Side-chain swaps in a minibinder against a dinitrogenase iron-molybdenum cofactor biosynthesis domain-containing protein

The target, from Desulfovibrionaceae: MSHRLLIPLFNDDVAPRFDLATDVMLVKISSDNKLHERIIVLPQASADDLCALATSDNTHAVICGGIDDEHYQYLVWKGIKILDDVIGPVEKVLAAYKTGKLTAGINFHATPVSFS

The starting minibinder, 94 residues long: MTKKEKQKEAAQEIVEIAVKLLKKENKKKPNELYEQYIEVLEKAREDLEKSGGNPSERLLISVKVHGSGTVYFLREDGVKSDDLEKIEKLIKKL

In silico complex, binder last:
């Protein structure tokens, strides 16, 4: 089964702020698990426009950094999965998503921390 | 003190240290990534103050993630400070 992702970008990373991103990656994952990616550029940063894009593109999941509660709840209400507070290169994020290992609140730049 | 109250105090300290370091470095050389992190963390500061003794799990995760992101990016830019290790230790309390 194919489905679609929306990922706000900052350079090659997931954008730190959902509402400040102008570059957006739209990803289609085909039934054979191949990725088709394209990047669009918004004329200005707008969380409302990103939410509208997510709905019009039939987005299955949004993967993003920080997102305010209003827009988070809007996406939930629309039945769109949200994996928020994600930090790191989009390549690593997509690899984790494809294997079912991506969760909200992951920093792919973090050094593993041992507690003893 | 409750577990949530201890987590709030740790989160507040993470935010204070991270914003201080980011602002210091942003004054030396303006950096859009630092500015976005400062904005996220200052919003978290406000939300922590309004949370009473019961900050939401999403708020605590946001502080943890952006605190660790702050440490990573400042180290990549060559910043060396005991405060970076202090943030890492505080994150373990969340």
């Amino acid at each position: 089964m194919s489905h679609r992702l929306l990922i706000p970008l900052f350079n090659d990373d997931v954008a730190p702020r959902f509402d400040l991103a102008t570059d957006v990656m739209l990803v289609k994952i085909s039934s054979d698990n191949k990725l088709h990616e394209r990047i669009i550029v918004l004329p200005q940063a707008s969380a409302d426009d990103l939410c509208a894009l997510a709905t019009s593109d039939n987005t299955h999941a949004v993967i993003c950094g920080g997102i305010d509660d209003e827009h988070y709840q809007y996406l939930v209400w629309k039945g769109i999965k949200i994996l928020d507070d994600v930090i790191g290169p989009v390549e690593k994020v997509l690899a984790a998503y494809k294997t079912g290992k991506l969760t909200a609140g992951i920093n792919f730049h973090a050094t593993p921390v041992s507690f003893s | 003190m409750t577990k949530k109250e201890k987590q709030k105090e740790a989160a507040q300290e993470i935010v204070e240290i991270a914003v201080k370091l980011l602002k210091k470095e942003n004054k030396k050389k303006p950096n859009e990534l630092y500015e976005q992190y400062i904005e996220v963390l200052e919003k978290a500061r406000e939300d922590l103050e309004k949370s009473g003794g019961n900050p939401s799990e999403r708020l605590l995760i946001s502080v943890k993630v952006h605190g660790s992101g702050t440490v990573y990016f400042l180290r990549e830019d060559g910043v060396k400070s005991d405060d970076l290790e202090k943030i890492e230790k505080l994150i373990k309390k969340l």

The site consisted mostly of target loops. Binder helix 2 lay against target F10, P16, R17, L20 and I87, while helix 3 reached from target D69 and D84 across to G105, N107 and H109. All structures and binding effects described here came from computation rather than measurement. Each candidate was compared with its parent, the best design up to that point.

The first candidate combined L33E and S68K, and with both in place, predicted binding was worse than the parent's. Binder L33 had rested against target F10 and P16, and binder S68 had hydrogen-bonded to target N107. The candidate could not be placed reliably, so either loss might have mattered.

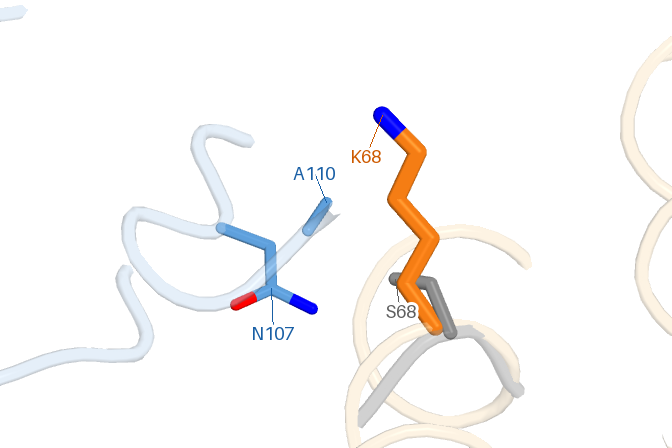
S68K overlaid on the parent's pose near target N107 and A110, with the old side chain gray, the new one orange and target residues blue. Throughout, dashed lines are the polar contacts of just the one model drawn; the text follows the consensus of the predictions, so the two can differ.

Given Y37K and E39D, the binder was predicted to bind less readily. Its Y37 had covered target P16 and I87, and its E39 had formed a salt bridge with target R17. No dependable arrangement emerged, though lysine seemed a poor match for those nonpolar neighbors.

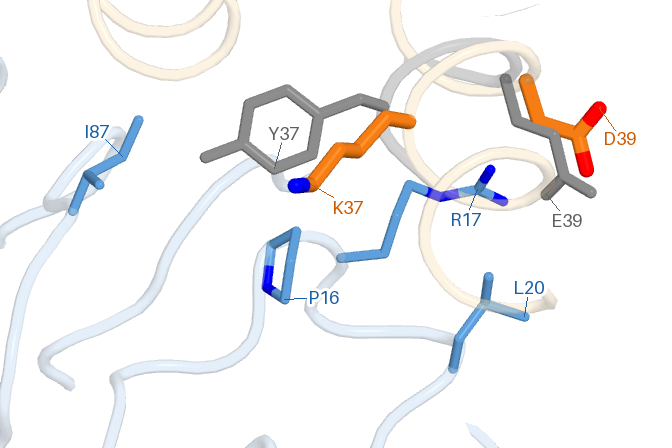
Y37K and E39D overlaid on the parent's pose, with target P16, R17, L20 and I87.

The binder bearing L33R outperformed the parent in the predictions and replaced it. Arginine gave up leucine's contact with target P16 but stayed against F10 and added a salt bridge to D13. Its long stem and charged tip plausibly suited an aromatic ring beside an acid. Elsewhere, binder S62 gained a hydrogen bond to target D85.

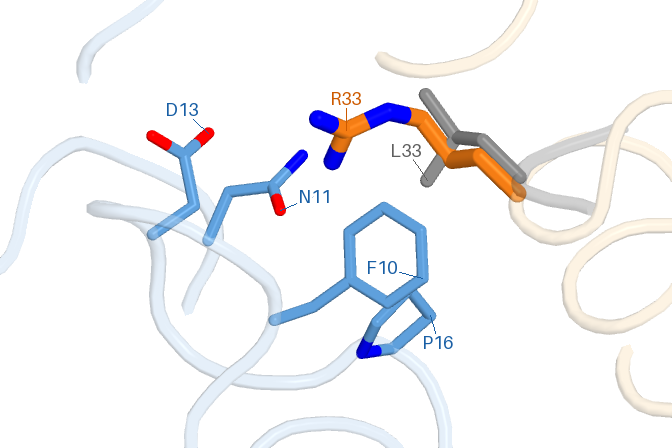
L33R beside target F10, N11, D13 and P16.

Incorporating S62H and V65N sharply reduced predicted affinity. Binder S62 had supplied that bond to target D85, while binder V65 had sat against target I87 and G105. Extra bulk at one position or polarity at the other could have hurt, but the modelled complex was too uncertain to tell.

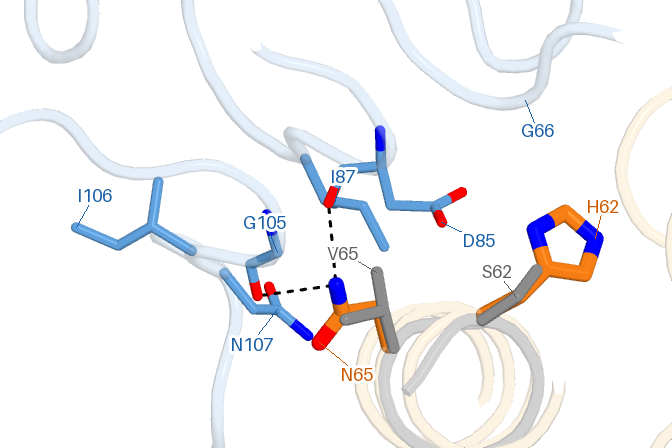
S62H and V65N near target D85, I87 and G105.

With H66L in place, modelled binding was far worse than the parent's. Binder H66 had hydrogen-bonded to target D85. Leucine could not make that bond and presumably offered too little in return, although its own contacts were unresolved.

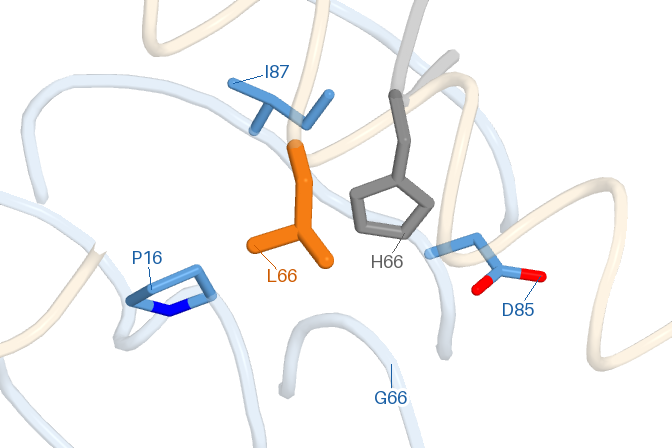
H66L among target P16, G66, D85 and I87.

Carrying R33I and V65I, the binder was expected to bind much less readily. Isoleucine at binder position 33 could not pair with target D13, and the larger residue at 65 may have crowded target I87 and G105. There was no trustworthy structure to check either idea against.

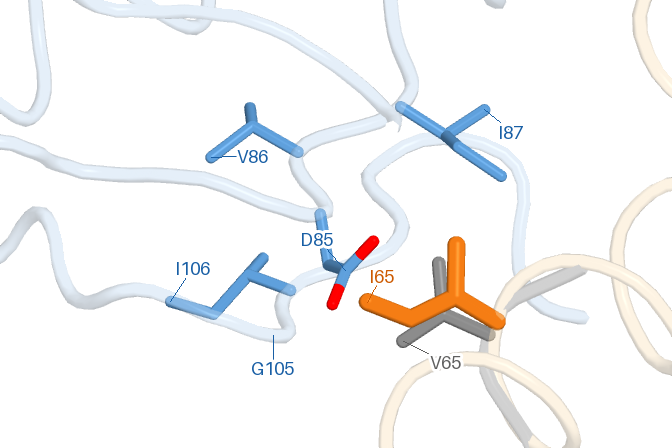
V65I overlaid on the parent's pose near target D85, I87 and G105.

The candidate bearing A44R and H66F far outperformed the parent in predicted binding, and both swaps were carried forward. Binder F66 traded histidine's hydrogen bond for packing against target P16, G65, G66, D85 and I87. Binder R44 only grazed target G66 and I67, where alanine had made no lasting contact. Glycines leave backbone exposed for a flat ring to lie on, an appealing explanation, but the two swaps were not tested separately.

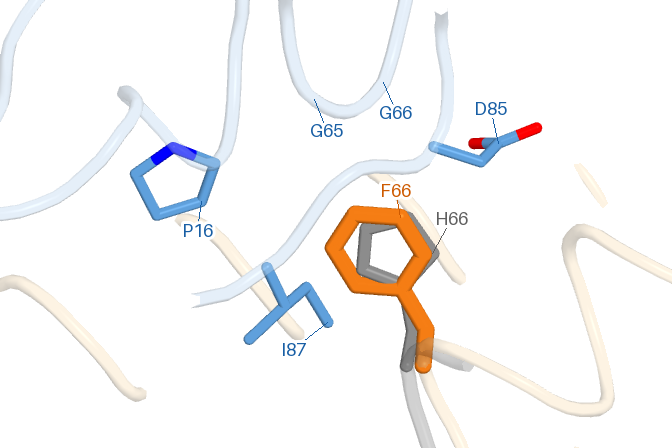
H66F with target P16, G65, G66, D85 and I87.

Introducing R44L greatly lowered computed affinity. The candidate had no well-defined position on the target. Binder R44's light touch on target G66 and I67 did not explain so large a drop, though its charge might have complemented the site's acidic residues.

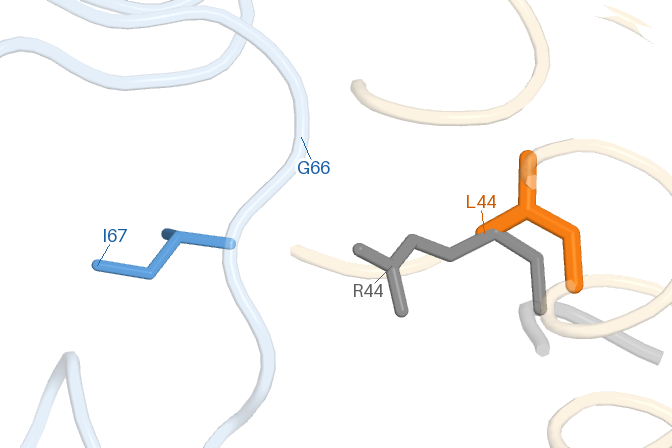
R44L near target G66 and I67.

With Y37R in place, the target was predicted to be engaged far more poorly than by the parent. The binder's tyrosine had lain against target P16 and I87, and no reliable placement was found with arginine. Together with the earlier lysine candidate, this suggested that the patch preferred a ring to a positive charge.

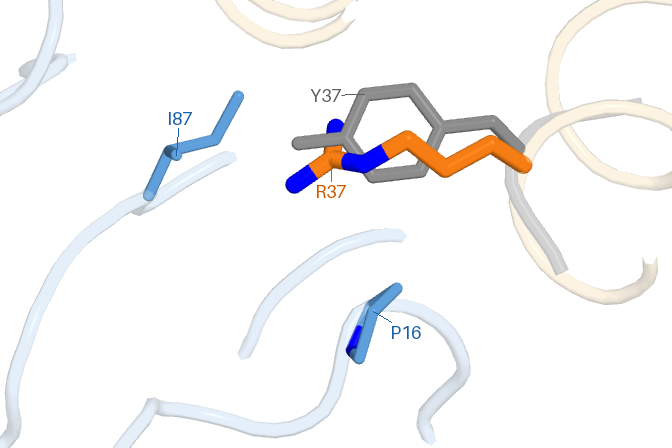
Y37R beside target P16 and I87.

After the Q36K swap, the binder was modelled as binding much less readily. Its glutamine had touched target P16, R17 and L20 and hydrogen-bonded to the R17 backbone. Lysine touched only target F10 and P16. Losing the backbone bond probably hurt, and the positive charge may have been unwelcome near target R17.

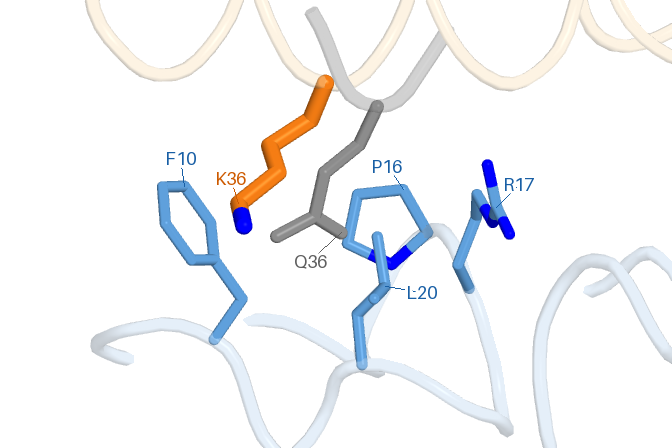
Q36K with target F10, P16, R17 and L20.

The binder bearing R44P and F66V fell far short of the parent in the predictions. Its contacts could not be established, and both swaps were suspect. Proline tends to disrupt a helix, and valine was probably too small to span the ring's footprint on target P16, G65, G66, D85 and I87.

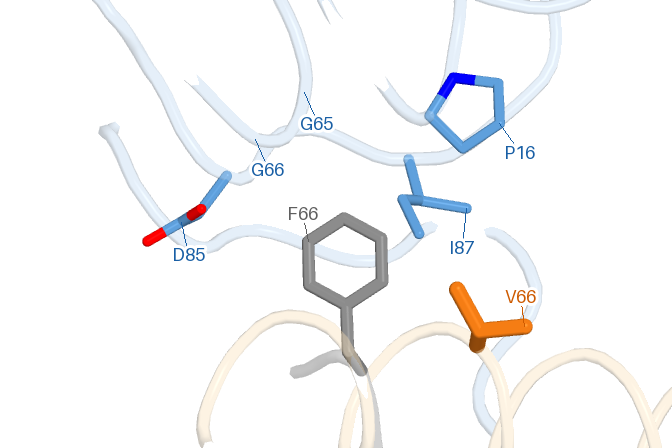
F66V among target P16, G65, G66, D85 and I87.

Incorporating R33E reduced expected affinity. Glutamate still leaned on target F10, but it put a negative charge beside target D13, where arginine had formed a salt bridge. Repulsion in place of attraction was the likely cost, and a new contact between binder V65 and target D85 did not make up for it.

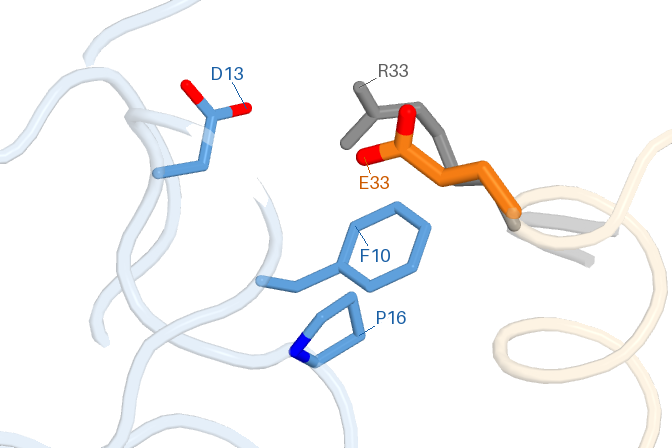
R33E beside target F10, D13 and P16.

With R33K and R44L in place, predicted engagement was far worse than the parent's. Lysine could in principle have kept the bridge to target D13, but the complex was too uncertain to show it. Since R44L had been very damaging alone, this said little about lysine at binder position 33.

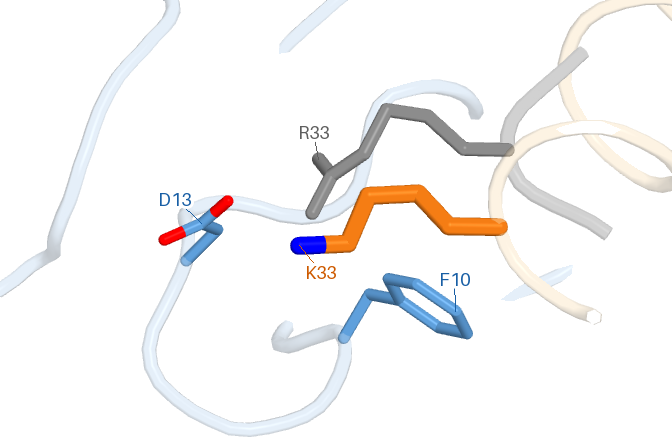
R33K near target F10 and D13.

Given I61T, the binder was predicted to bind more readily, and it became the parent. Both side chains rested on target G105, so the contacts did not explain the gain. A smaller, more polar residue may simply have sat more comfortably beside that loop.

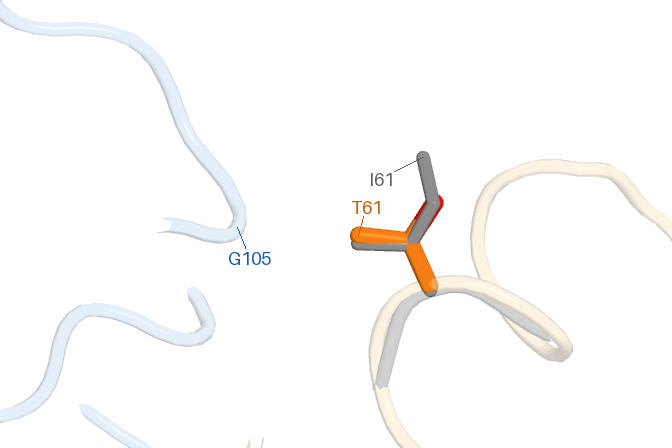
I61T beside target G105.

The candidate bearing R33Y and R58I badly underperformed the parent in computed binding. Binder R33 had paired with target D13, and binder R58 had bridged target D69 and D84 while lying against target Y72. Neither replacement could form salt bridges, a plausible cause, but no clear binding geometry emerged and the blame could not be divided.

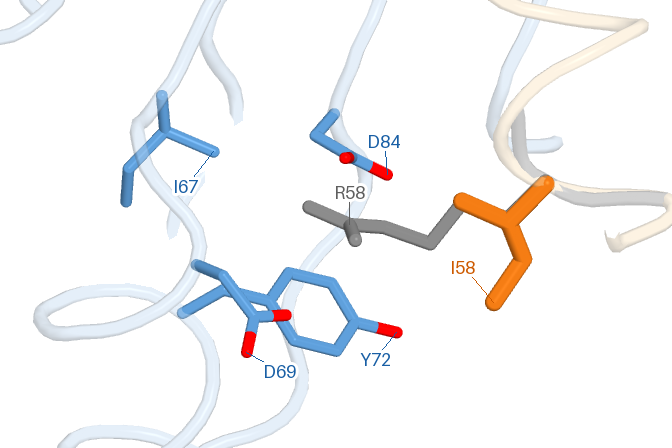
R58I overlaid on the parent's pose with target I67, D69, Y72 and D84.

Incorporating V15A and K64R boosted predicted affinity, and both were kept. Neither binder position, 15 in helix 1 or 64 in helix 3, made a persistent target contact before or after. An effect on the binder's own fold was possible, but the contacts gave no explanation and singled out neither swap.

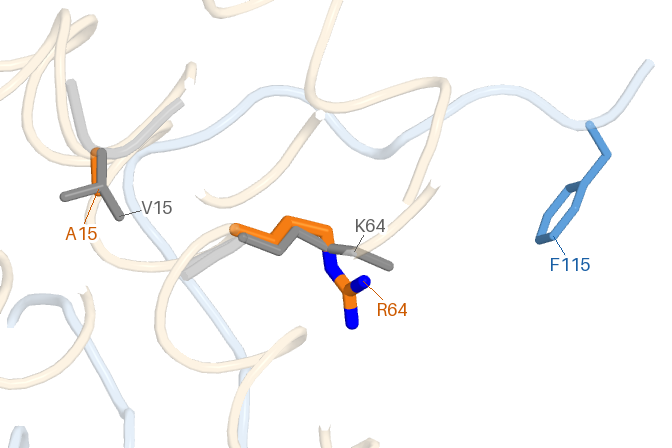
V15A and K64R, with target F115.

With E39D in place, the target was engaged about as well as by the parent in the predictions, and E39 stayed. The shorter acid kept both the packing and the salt bridge with target R17. In hindsight, this pointed to Y37K as the likelier problem in the earlier pair, although the parent had changed since then.

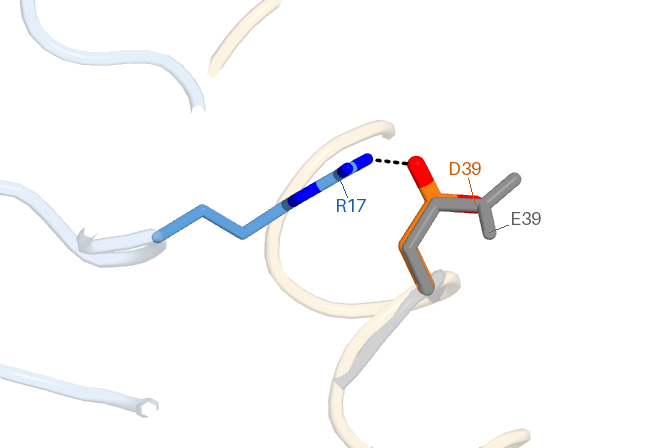
E39D beside target R17.

Carrying F66Y, the binder was expected to bind less readily. Tyrosine hydrogen-bonded to the backbone of target P16 and G66, but of phenylalanine's broad packing it retained only the contact with target I87. Accommodating the hydroxyl apparently cost more than the new bonds repaid.

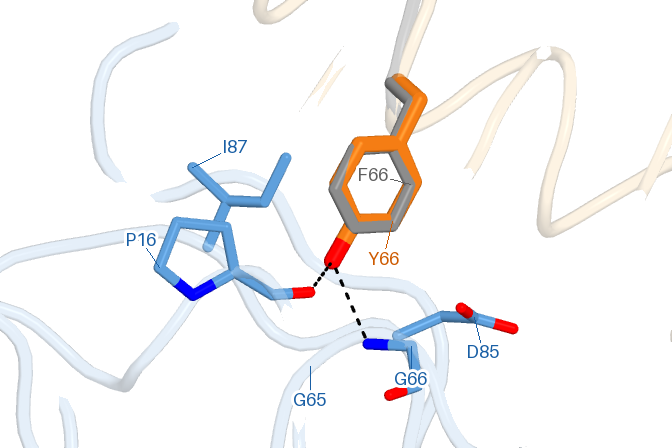
F66Y with target P16, G65, G66, D85 and I87.

The best design overall carried V15A, L33R, A44R, I61T, K64R and H66F. It was predicted to bind far better than the starting design, with a confidently modelled interface.

Its sequence: MTKKEKQKEAAQEIAEIAVKLLKKENKKKPNERYEQYIEVLEKRREDLEKSGGNPSERLLTSVRVFGSGTVYFLREDGVKSDDLEKIEKLIKKL

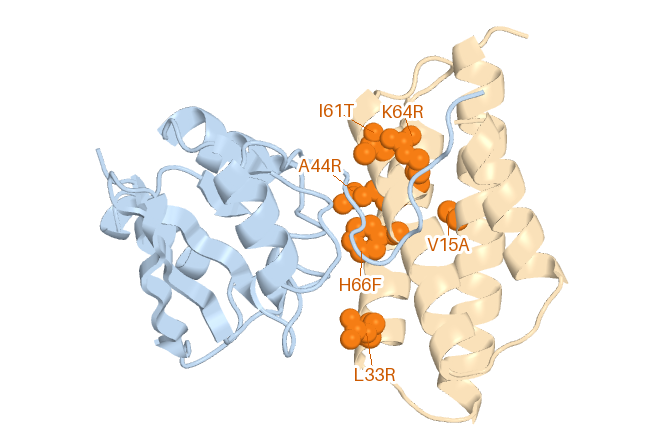
The whole final complex, with the target pale blue, the binder pale orange and side chains that differ from the start as orange spheres.

On binder helix 2, the predictions favored arginine at 33 to reach target F10 and D13, glutamine at 36 for the target R17 backbone, and tyrosine at 37 over target P16 and I87. Either acid at binder position 39 paired with target R17. Arginine at 44 was strongly preferred to leucine despite its slight contact. Binder E32 and V40 added packing but were never varied.

On helix 3, the favored design had arginine at 58 between target D69 and D84, threonine at 61 against target G105, and phenylalanine at 66 on the patch around target P16, G66 and I87. Binder S62 and S68 supplied hydrogen bonds and V65 a compact nonpolar contact, though these, like R58, were changed only in paired swaps. Binder Y72 and F73, both untested, lay against target H109.

The predictions argued against an acid at binder position 33, a positive charge at 36 or 37, leucine at 44, and leucine or tyrosine at 66. Overall, they favored complementary charges facing the target's charged residues, with aromatic rings packed over its proline, glycine and isoleucine surface.